# Side-chain changes in a minibinder against a Rhodococcus lasso peptide biosynthesis B2 protein

A phenylalanine on a loop of the target, the lasso peptide biosynthesis B2 protein from Rhodococcus, is the landmark of this site. The starting design, a 65-residue minibinder, surrounds it with three helices and a loop. All structures and binding effects described here are computed, and none has been tested experimentally.

Target sequence: MTTALGLERSEIAVGFPRMVTVRVAVAVARFLAACKPVQIERTLGILARGAKPASAQHATRIRKEVVAVSSRCAGQYCLQRAIAVVLLSRIEGVWPDWCAGARIDPFMAHSWIEVDGAPVGEVFTNGFYAKMITVTARKEQG

Starting design: MDKKEKKFMEVFDYMLKISNEKGIPFTKEEIKEIMLELGFDPKDDEKDAKEFTKFLKRRQKKKLQ

The two are predicted to dock like this:
């Protein structure tokens, strides 16, 4: 569901009190997206501690809310969008995997969220990007 | 991670930061420009870009298995 300007379209209605919360999270995410990726990873790693894993349904709804309130996050600003999603998730006590990766042919870098190893709300499936960074709340089973 | 892999992660970090605004793929020349910004030797630009490509391919294959 993409507009003529390449913007994702969200079908979710966001009520006024929730809209304020989502907009604040989007604003904080914009600030964090301006930081170096190592700083983003460290900050999100701290925030992810103590959170429970998110469900795919919950992560999908959060992503739709972010896209509904922010034209930047509906467009090309993947890093801001993914950060906003995990910030909102953490407020609700849960955490989806925050991911960033790259590919060749063509060279691209991208940030997204995953639940149970599956990208949420993306047009691609697992394996499309070489996953370079993952920030998870899941404990290692090593 | 060895020193070369750390430098390749820096190339990725730079790409990721730009991608948040760019909205389109990187050309090979843009990758070389990023590498120059990060202190790679311009004499080795084709070799280093090829090695970066191999680095990404290895990580992508590893995740698929």
């Amino acid at each position: 569901m993409t507009t003529a300007l390449g913007l994702e379209r969200s079908e979710i209605a966001v009520g006024f009190p929730r809209m304020v919360t989502v907009r604040v999270a989007v604003a904080v995410a914009r600030f964090l997206a301006a930081c170096k990726p190592v700083q983003i990873e460290r900050t999100l790693g701290i925030l992810a501690r103590g959170a429970k894993p998110a469900s795919a349904q919950h992560a999908t709804r959060i992503r739709k809310e972010v896209v509904a309130v922010s034209s930047r996050c509906a467009g090309q600003y993947c890093l801001q969008r993914a950060i906003a999603v995990v910030l909102l998730s953490r407020i609700e006590g849960v955490w989806p995997d925050w991911c960033a990766g790259a590919r060749i042919d063509p060279f691209m870098a991208h940030s997204w969220i995953e639940v149970d190893g599956a990208p949420v709300g993306e047009v691609f499936t697992n394996g499309f990007y070489a996953k370079m960074i993952t920030v998870t709340a899941r404990k290692e089973q090593g | 991670m060895d020193k070369k892999e750390k430098k390749f992660m820096e190339v990725f970090d730079y790409m990721l930061k730009i991608s948040n605004e760019k909205g389109i793929p990187f050309t090979k020349e843009e990758i070389k420009e990023i590498m120059l910004e990060l202190g790679f030797d311009p004499k080795d630009d084709e070799k280093d870009a090829k090695e970066f490509t191999k680095f990404l391919k290895r990580r992508q294959k590893k995740k698929l298995q």

In the starting model, binder helix 1 lies across the target's strands and neighboring helices, while helix 3 runs from target Ile104 toward Met132. Every mutation is made in the binder. Each variant derives from the current lead, initially the starting design, and its mutations are retained only if predicted binding improves.

## 1. Positions 25, 56 and 64

In silico, mutating proline 25 to leucine, leucine 56 to glutamate and leucine 64 to methionine sharply lowers affinity. No reliable complex emerges. In the lead, binder Pro25 rests on target Pro106 and Met108, and binder Leu56 sits among target Ala102, Ile104, Phe107 and Met132. A carboxylate plausibly suits that nonpolar patch poorly, although its effect is not isolated.

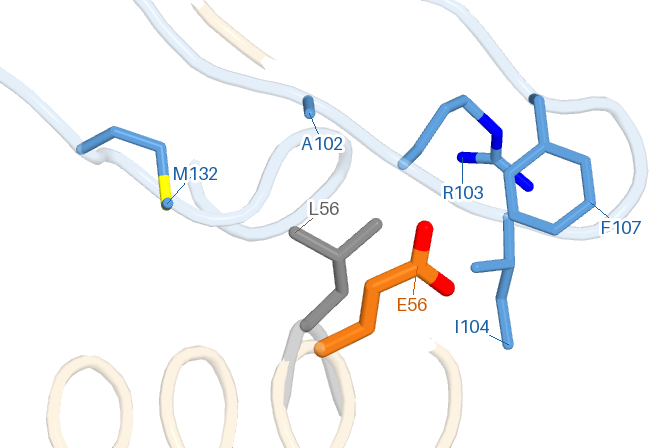
Leucine 56 to glutamate, overlaid on the earlier pose near target Ile104, Phe107 and Met132, with the old side chain gray, the new one orange and target residues blue. Here and below, any dashes link polar atoms that lie close in one sampled model; the discussion ignores those that don't recur across predictions.

## 2. Positions 13, 26 and 59

With aspartate 13 to asparagine, phenylalanine 26 to serine and arginine 59 to alanine, the modeled variant appears a weaker binder. Ser26, in the binder's loop, keeps the backbone hydrogen bond to target Phe107 but loses the ring's packing against it, a plausible cost. The other mutated residues still touch target Pro37 and Met132, respectively.

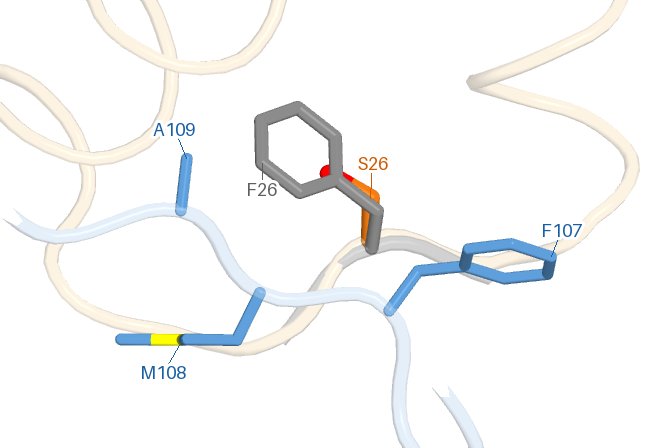
Phenylalanine 26 to serine, beside target Phe107, Met108 and Ala109.

## 3. Positions 13, 19 and 55

Combining aspartate 13 to asparagine, serine 19 to aspartate and phenylalanine 55 to glutamate gives a large predicted loss of affinity. The binder cannot be placed with confidence. Its Ser19 originally hydrogen-bonds to the backbone of target Ala109, and its Phe55 covers target Met132. Acidic replacements could disrupt both, being poor hydrogen-bond donors and costly to bury.

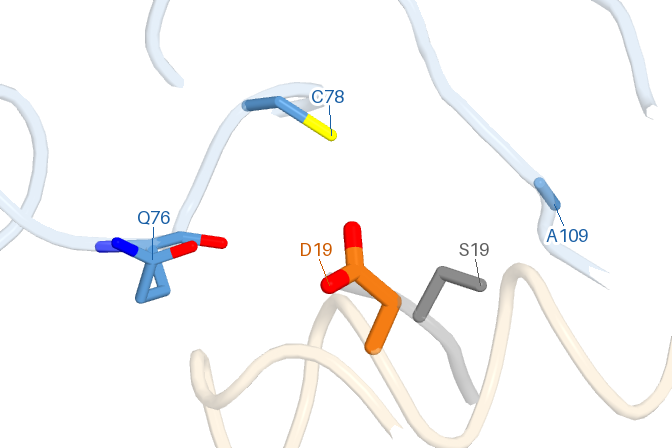
Serine 19 to aspartate, near target Gln76, Cys78 and Ala109.

## 4. Positions 12 and 28

The variant carrying phenylalanine 12 to isoleucine and lysine 28 to aspartate is expected to bind more loosely than the current lead. From helix 1, binder Phe12 spans target Ala100, Gly101, Ala102, Met132 and Ile133, whereas isoleucine reaches only Ala102 and Met132. Binder residue 28 merely grazes target Phe107 in either form, so the missing ring is the likelier cause.

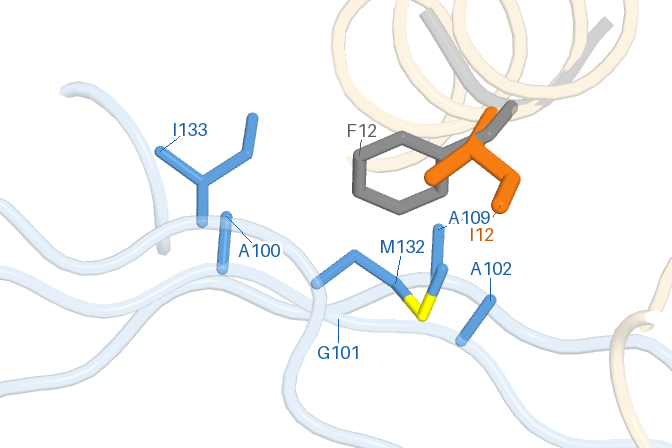
Phenylalanine 12 to isoleucine, over target Ala100, Gly101, Ala102 and Met132.

## 5. Positions 15 and 21

According to the prediction, methionine 15 to valine with glutamate 21 to glutamine makes the binder much worse at holding the target. Binder Met15 extends across target Phe107, Met108 and Ala109, but the shorter valine only brushes Ala109. Binder Gln21 preserves the contacts with target Gln76 and Tyr77, which points toward lost reach at position 15.

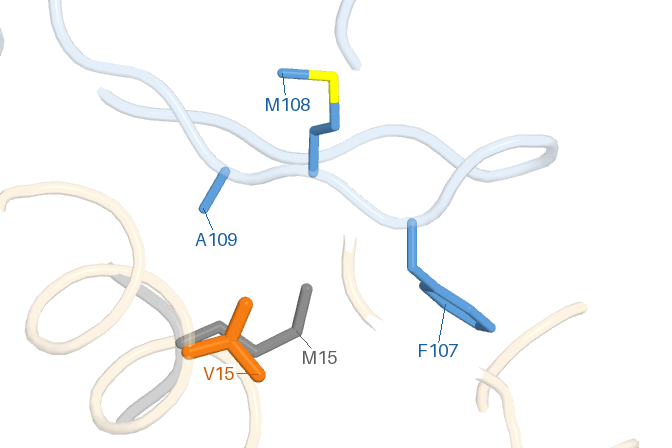
Methionine 15 to valine, facing target Phe107, Met108 and Ala109.

## 6. Positions 53, 59 and 60

Upon mutation of threonine 53 to leucine, arginine 59 to tyrosine and glutamine 60 to lysine, the complex is predicted to form far less readily. In helix 3, Leu53 gains contact with target Phe107, and Tyr59 bonds to the backbone of target Met132. Binder Lys60, however, gives up glutamine's hydrogen bonds to the backbone of target Gly127 and Phe128 and approaches the like-charged target Arg103. That exchange may outweigh the additions.

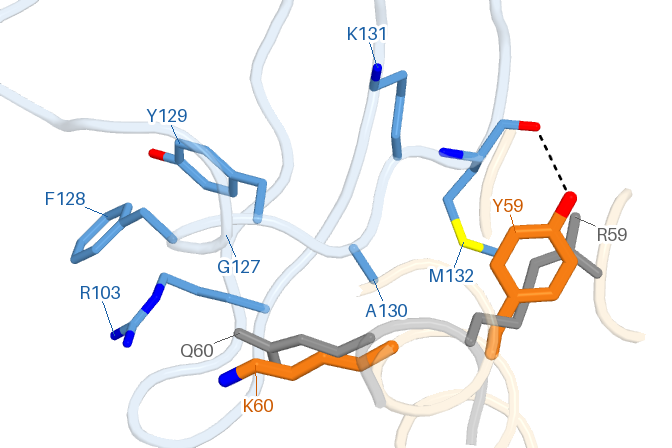
Glutamine 60 to lysine and arginine 59 to tyrosine, near target Arg103, Gly127, Phe128 and Met132.

## 7. Positions 26 and 57

Computed affinity declines steeply with phenylalanine 26 to methionine and lysine 57 to glycine. Binder Met26 still touches target Phe107, but the backbone hydrogen bond disappears and the binder shifts. Gly57 loses lysine's contact with target Ile104 and may also destabilize binder helix 3.

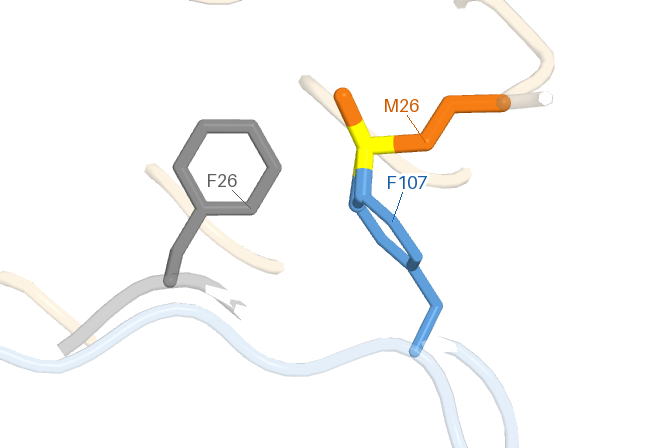
Phenylalanine 26 to methionine beside target Phe107, with the old binder overlaid on the new pose.

## 8. Positions 12, 16 and 57

Modeled with the target, the variant bearing phenylalanine 12 to methionine, leucine 16 to methionine and lysine 57 to histidine appears much weaker. Binder Met12 misses target Ala102, and binder Met16 trades target Pro37 and Ala100 for Ser111. Binder His57 retains target Ile104. The flexible methionines may seat helix 1 less firmly, as its Asn20 also loses a hydrogen bond to target Cys78.

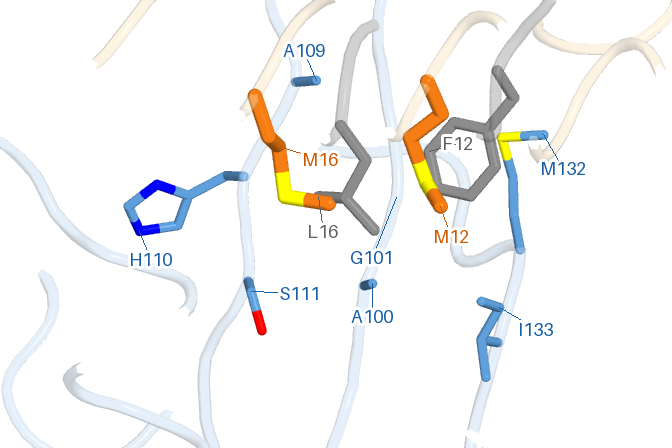
Leucine 16 and phenylalanine 12 to methionine, against target Ala100, Ala109, His110 and Met132.

## 9. Positions 26, 53 and 64

Phenylalanine 26 to tryptophan, threonine 53 to isoleucine and leucine 64 to phenylalanine together yield a large predicted affinity loss. Binder Trp26 keeps its hold on target Phe107, and binder Ile53 now reaches that ring, but binder Met15 and Phe52 lose it. The added bulk may crowd out existing partners. Binder residue 64 also leaves target Gly127.

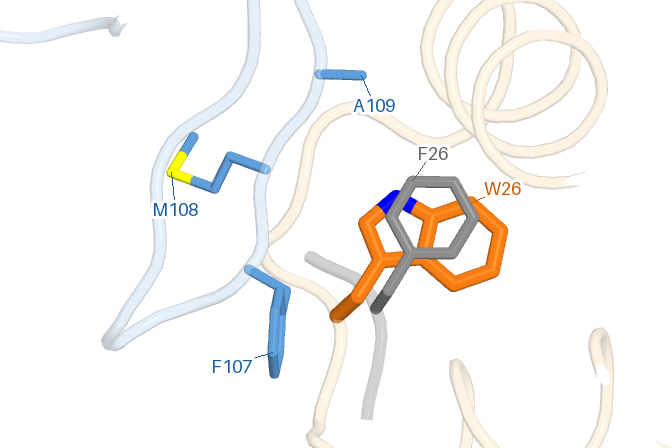
Phenylalanine 26 to tryptophan, beside target Phe107, Met108 and Ala109.

## 10. Positions 12 and 17

With phenylalanine 12 to leucine and lysine 17 to glutamate, binding is predicted to be far looser. No dependable binding geometry is found. The mutations remove both the ring lying on the target's strands and the amine that can donate a hydrogen bond to the backbone of target Ala34. Either loss could contribute.

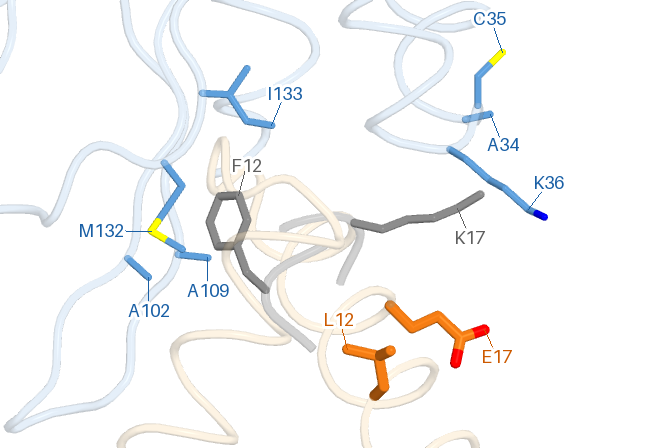
Phenylalanine 12 to leucine and lysine 17 to glutamate, overlaid on the earlier pose near target Ala34, Ala102 and Met132.

## 11. Positions 13, 56 and 63

The prediction indicates that aspartate 13 to methionine, leucine 56 to isoleucine and lysine 63 to asparagine make the binder better at holding the target. Binder Met13 bridges target Pro37 and Ile133, a nonpolar surface that should suit it better than aspartate. Binder Asn63 adds a hydrogen bond to the backbone of target Lys131. Binder Ile56 stays on target Ala102 and Ile104, exchanging Phe107 and Met132 for Arg103 in this model. The credit cannot be divided, and all three mutations pass into the new lead.

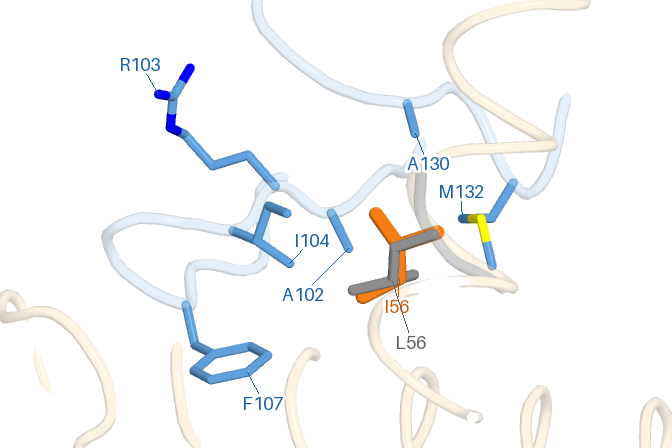
Leucine 56 to isoleucine, among target Ala102, Arg103, Ile104, Phe107 and Met132.

## 12. Positions 14 and 60

Upon mutation of tyrosine 14 to glutamate and glutamine 60 to arginine, the modeled complex forms more readily. Binder residue 14 has no persistent target contact in either form. Binder Arg60 keeps the hydrogen bond to target Gly127 and the packing on Ala130, but drops the bond to Phe128. These contacts do not explain the gain, although it suggests that positive charge alone was not the difficulty with lysine here. Both mutations join the lead.

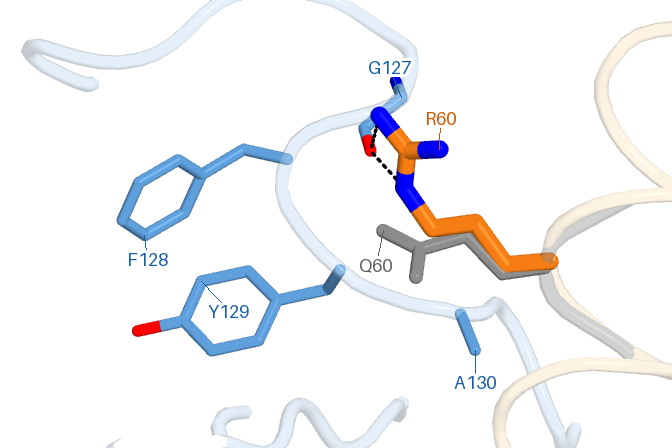
Glutamine 60 to arginine, beside target Gly127, Phe128, Tyr129 and Ala130.

## 13. Positions 20 and 64

In silico, asparagine 20 to serine with leucine 64 to asparagine reduces affinity relative to the current lead. The amide of binder Asn20 hydrogen-bonds to the backbone of target Cys78, Leu79 and Gln80, whereas the shorter serine only rests against Leu79. Binder residue 64 remains peripheral, so the lost bonds probably account for the decline.

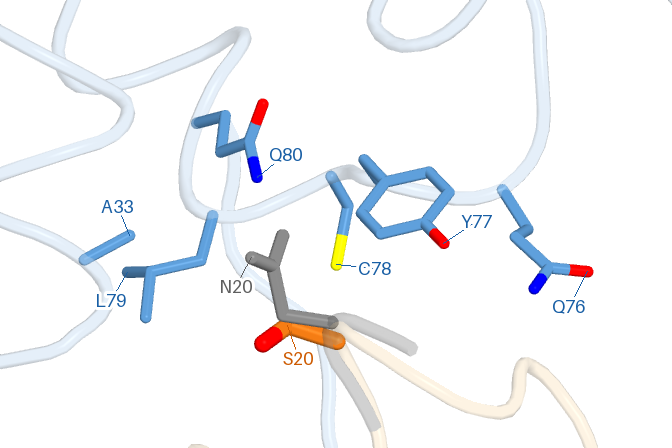
Asparagine 20 to serine, near target Tyr77, Cys78, Leu79 and Gln80.

## 14. Positions 12, 52 and 55

The variant with phenylalanine 12 to arginine, phenylalanine 52 to leucine and phenylalanine 55 to methionine appears a far weaker binder when modeled. Its placement on the target is uncertain. Binder Arg12 would bring charge onto a nonpolar strand surface, while the helix 3 mutations remove rings from target Phe107 and Met132.

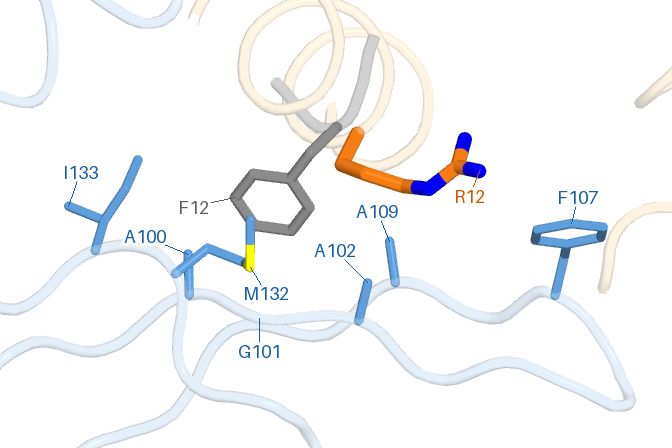
Phenylalanine 12 to arginine, near target Ala100, Gly101, Ala102 and Met132.

## 15. Positions 12 and 53

Phenylalanine 12 to tryptophan with threonine 53 to serine leaves predicted affinity about level. Binder Trp12 covers nearly the same surface, losing target Ala109 but hydrogen-bonding to the backbone of Gly101. Binder Ser53 still touches target Ile104. A flat aromatic ring thus seems to suit position 12, where the target's small side chains leave room. The lead is unchanged.

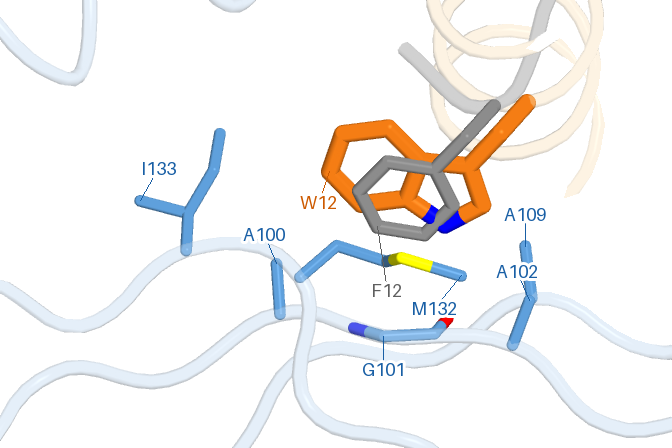
Phenylalanine 12 to tryptophan, over target Ala100, Gly101, Ala102 and Ile133.

## 16. Positions 15, 23 and 53

With methionine 15 to valine, glycine 23 to glutamine and threonine 53 to methionine, the binder is expected to be looser than the current lead. Gln23, in the binder's loop, gains hydrogen bonds to target Gln76, Ala109 and His110, and binder Met53 reaches target Phe107. However, binder Val15 misses target Met108 and Ala109, and binder Ser19 loses its bond to Ala109. The new contacts apparently fail to compensate.

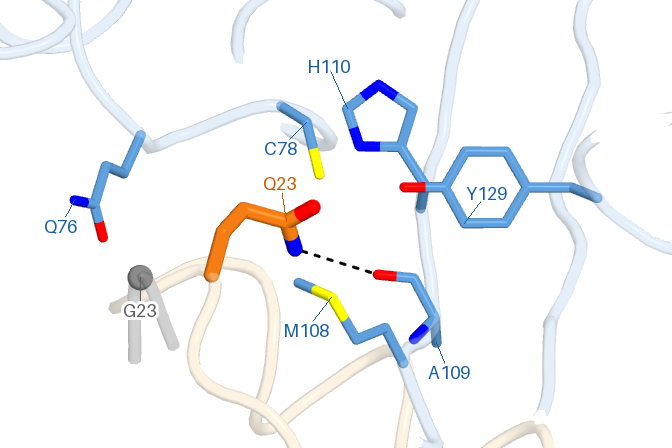
Glycine 23 to glutamine, near target Gln76, Ala109 and His110.

## 17. Positions 22, 31 and 59

By prediction, lysine 22 to tyrosine, isoleucine 31 to leucine and arginine 59 to aspartate leave the binder much less able to hold the target. Binder residue 22 stays marginal, and Leu31 in helix 2 still meets target Phe107. The short, acidic binder Asp59 loses both arginine's packing on target Met132 and its hydrogen bond to that residue's backbone, the most evident cost.

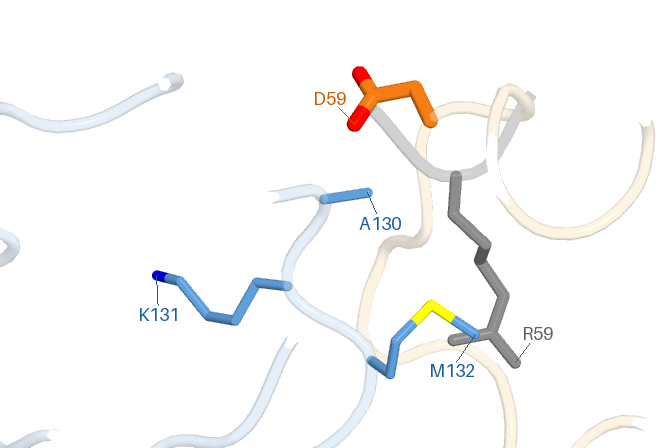
Arginine 59 to aspartate, beside target Ala130, Lys131 and Met132.

## The final design and the preferences of the site

Variant 12 is the best design overall and is predicted to bind better than the start, with a confidently modeled interface. It carries Met13, Glu14, Ile56, Arg60 and Asn63.

Final design: MDKKEKKFMEVFMEMLKISNEKGIPFTKEEIKEIMLELGFDPKDDEKDAKEFTKFIKRRRKKNLQ

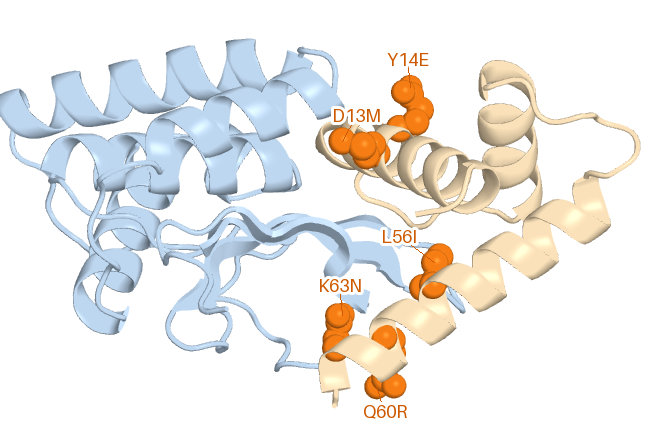
The final complex, with the target pale blue, the binder pale orange and side chains that differ from the start as orange spheres.

Because every variant combines mutations, preferences at single positions are inferences. The predictions favor a largely nonpolar binder face, with an aromatic ring at position 12 over target Ala100 to Ala102 and methionine at 13 against target Pro37 and Ile133. Target Phe107 appears best enclosed by binder Met15, Phe26, Ile31, Phe52 and Ile56, with a small residue at 53. Binder Leu16 and Phe55 extend this packing to target Ala109 and Met132, respectively.

The favored polar groups engage the target's backbone: binder Lys17 at Ala34, Ser19 at Ala109, Asn20 at Cys78 to Gln80, Arg59 at Met132, Arg60 at Gly127 and Asn63 at Lys131. The predictions argue against charge at binder positions 12, 55 and 56, acidic replacements for Lys17, Ser19 or Arg59, shorter side chains at 15 and 20, and extra bulk around target Phe107.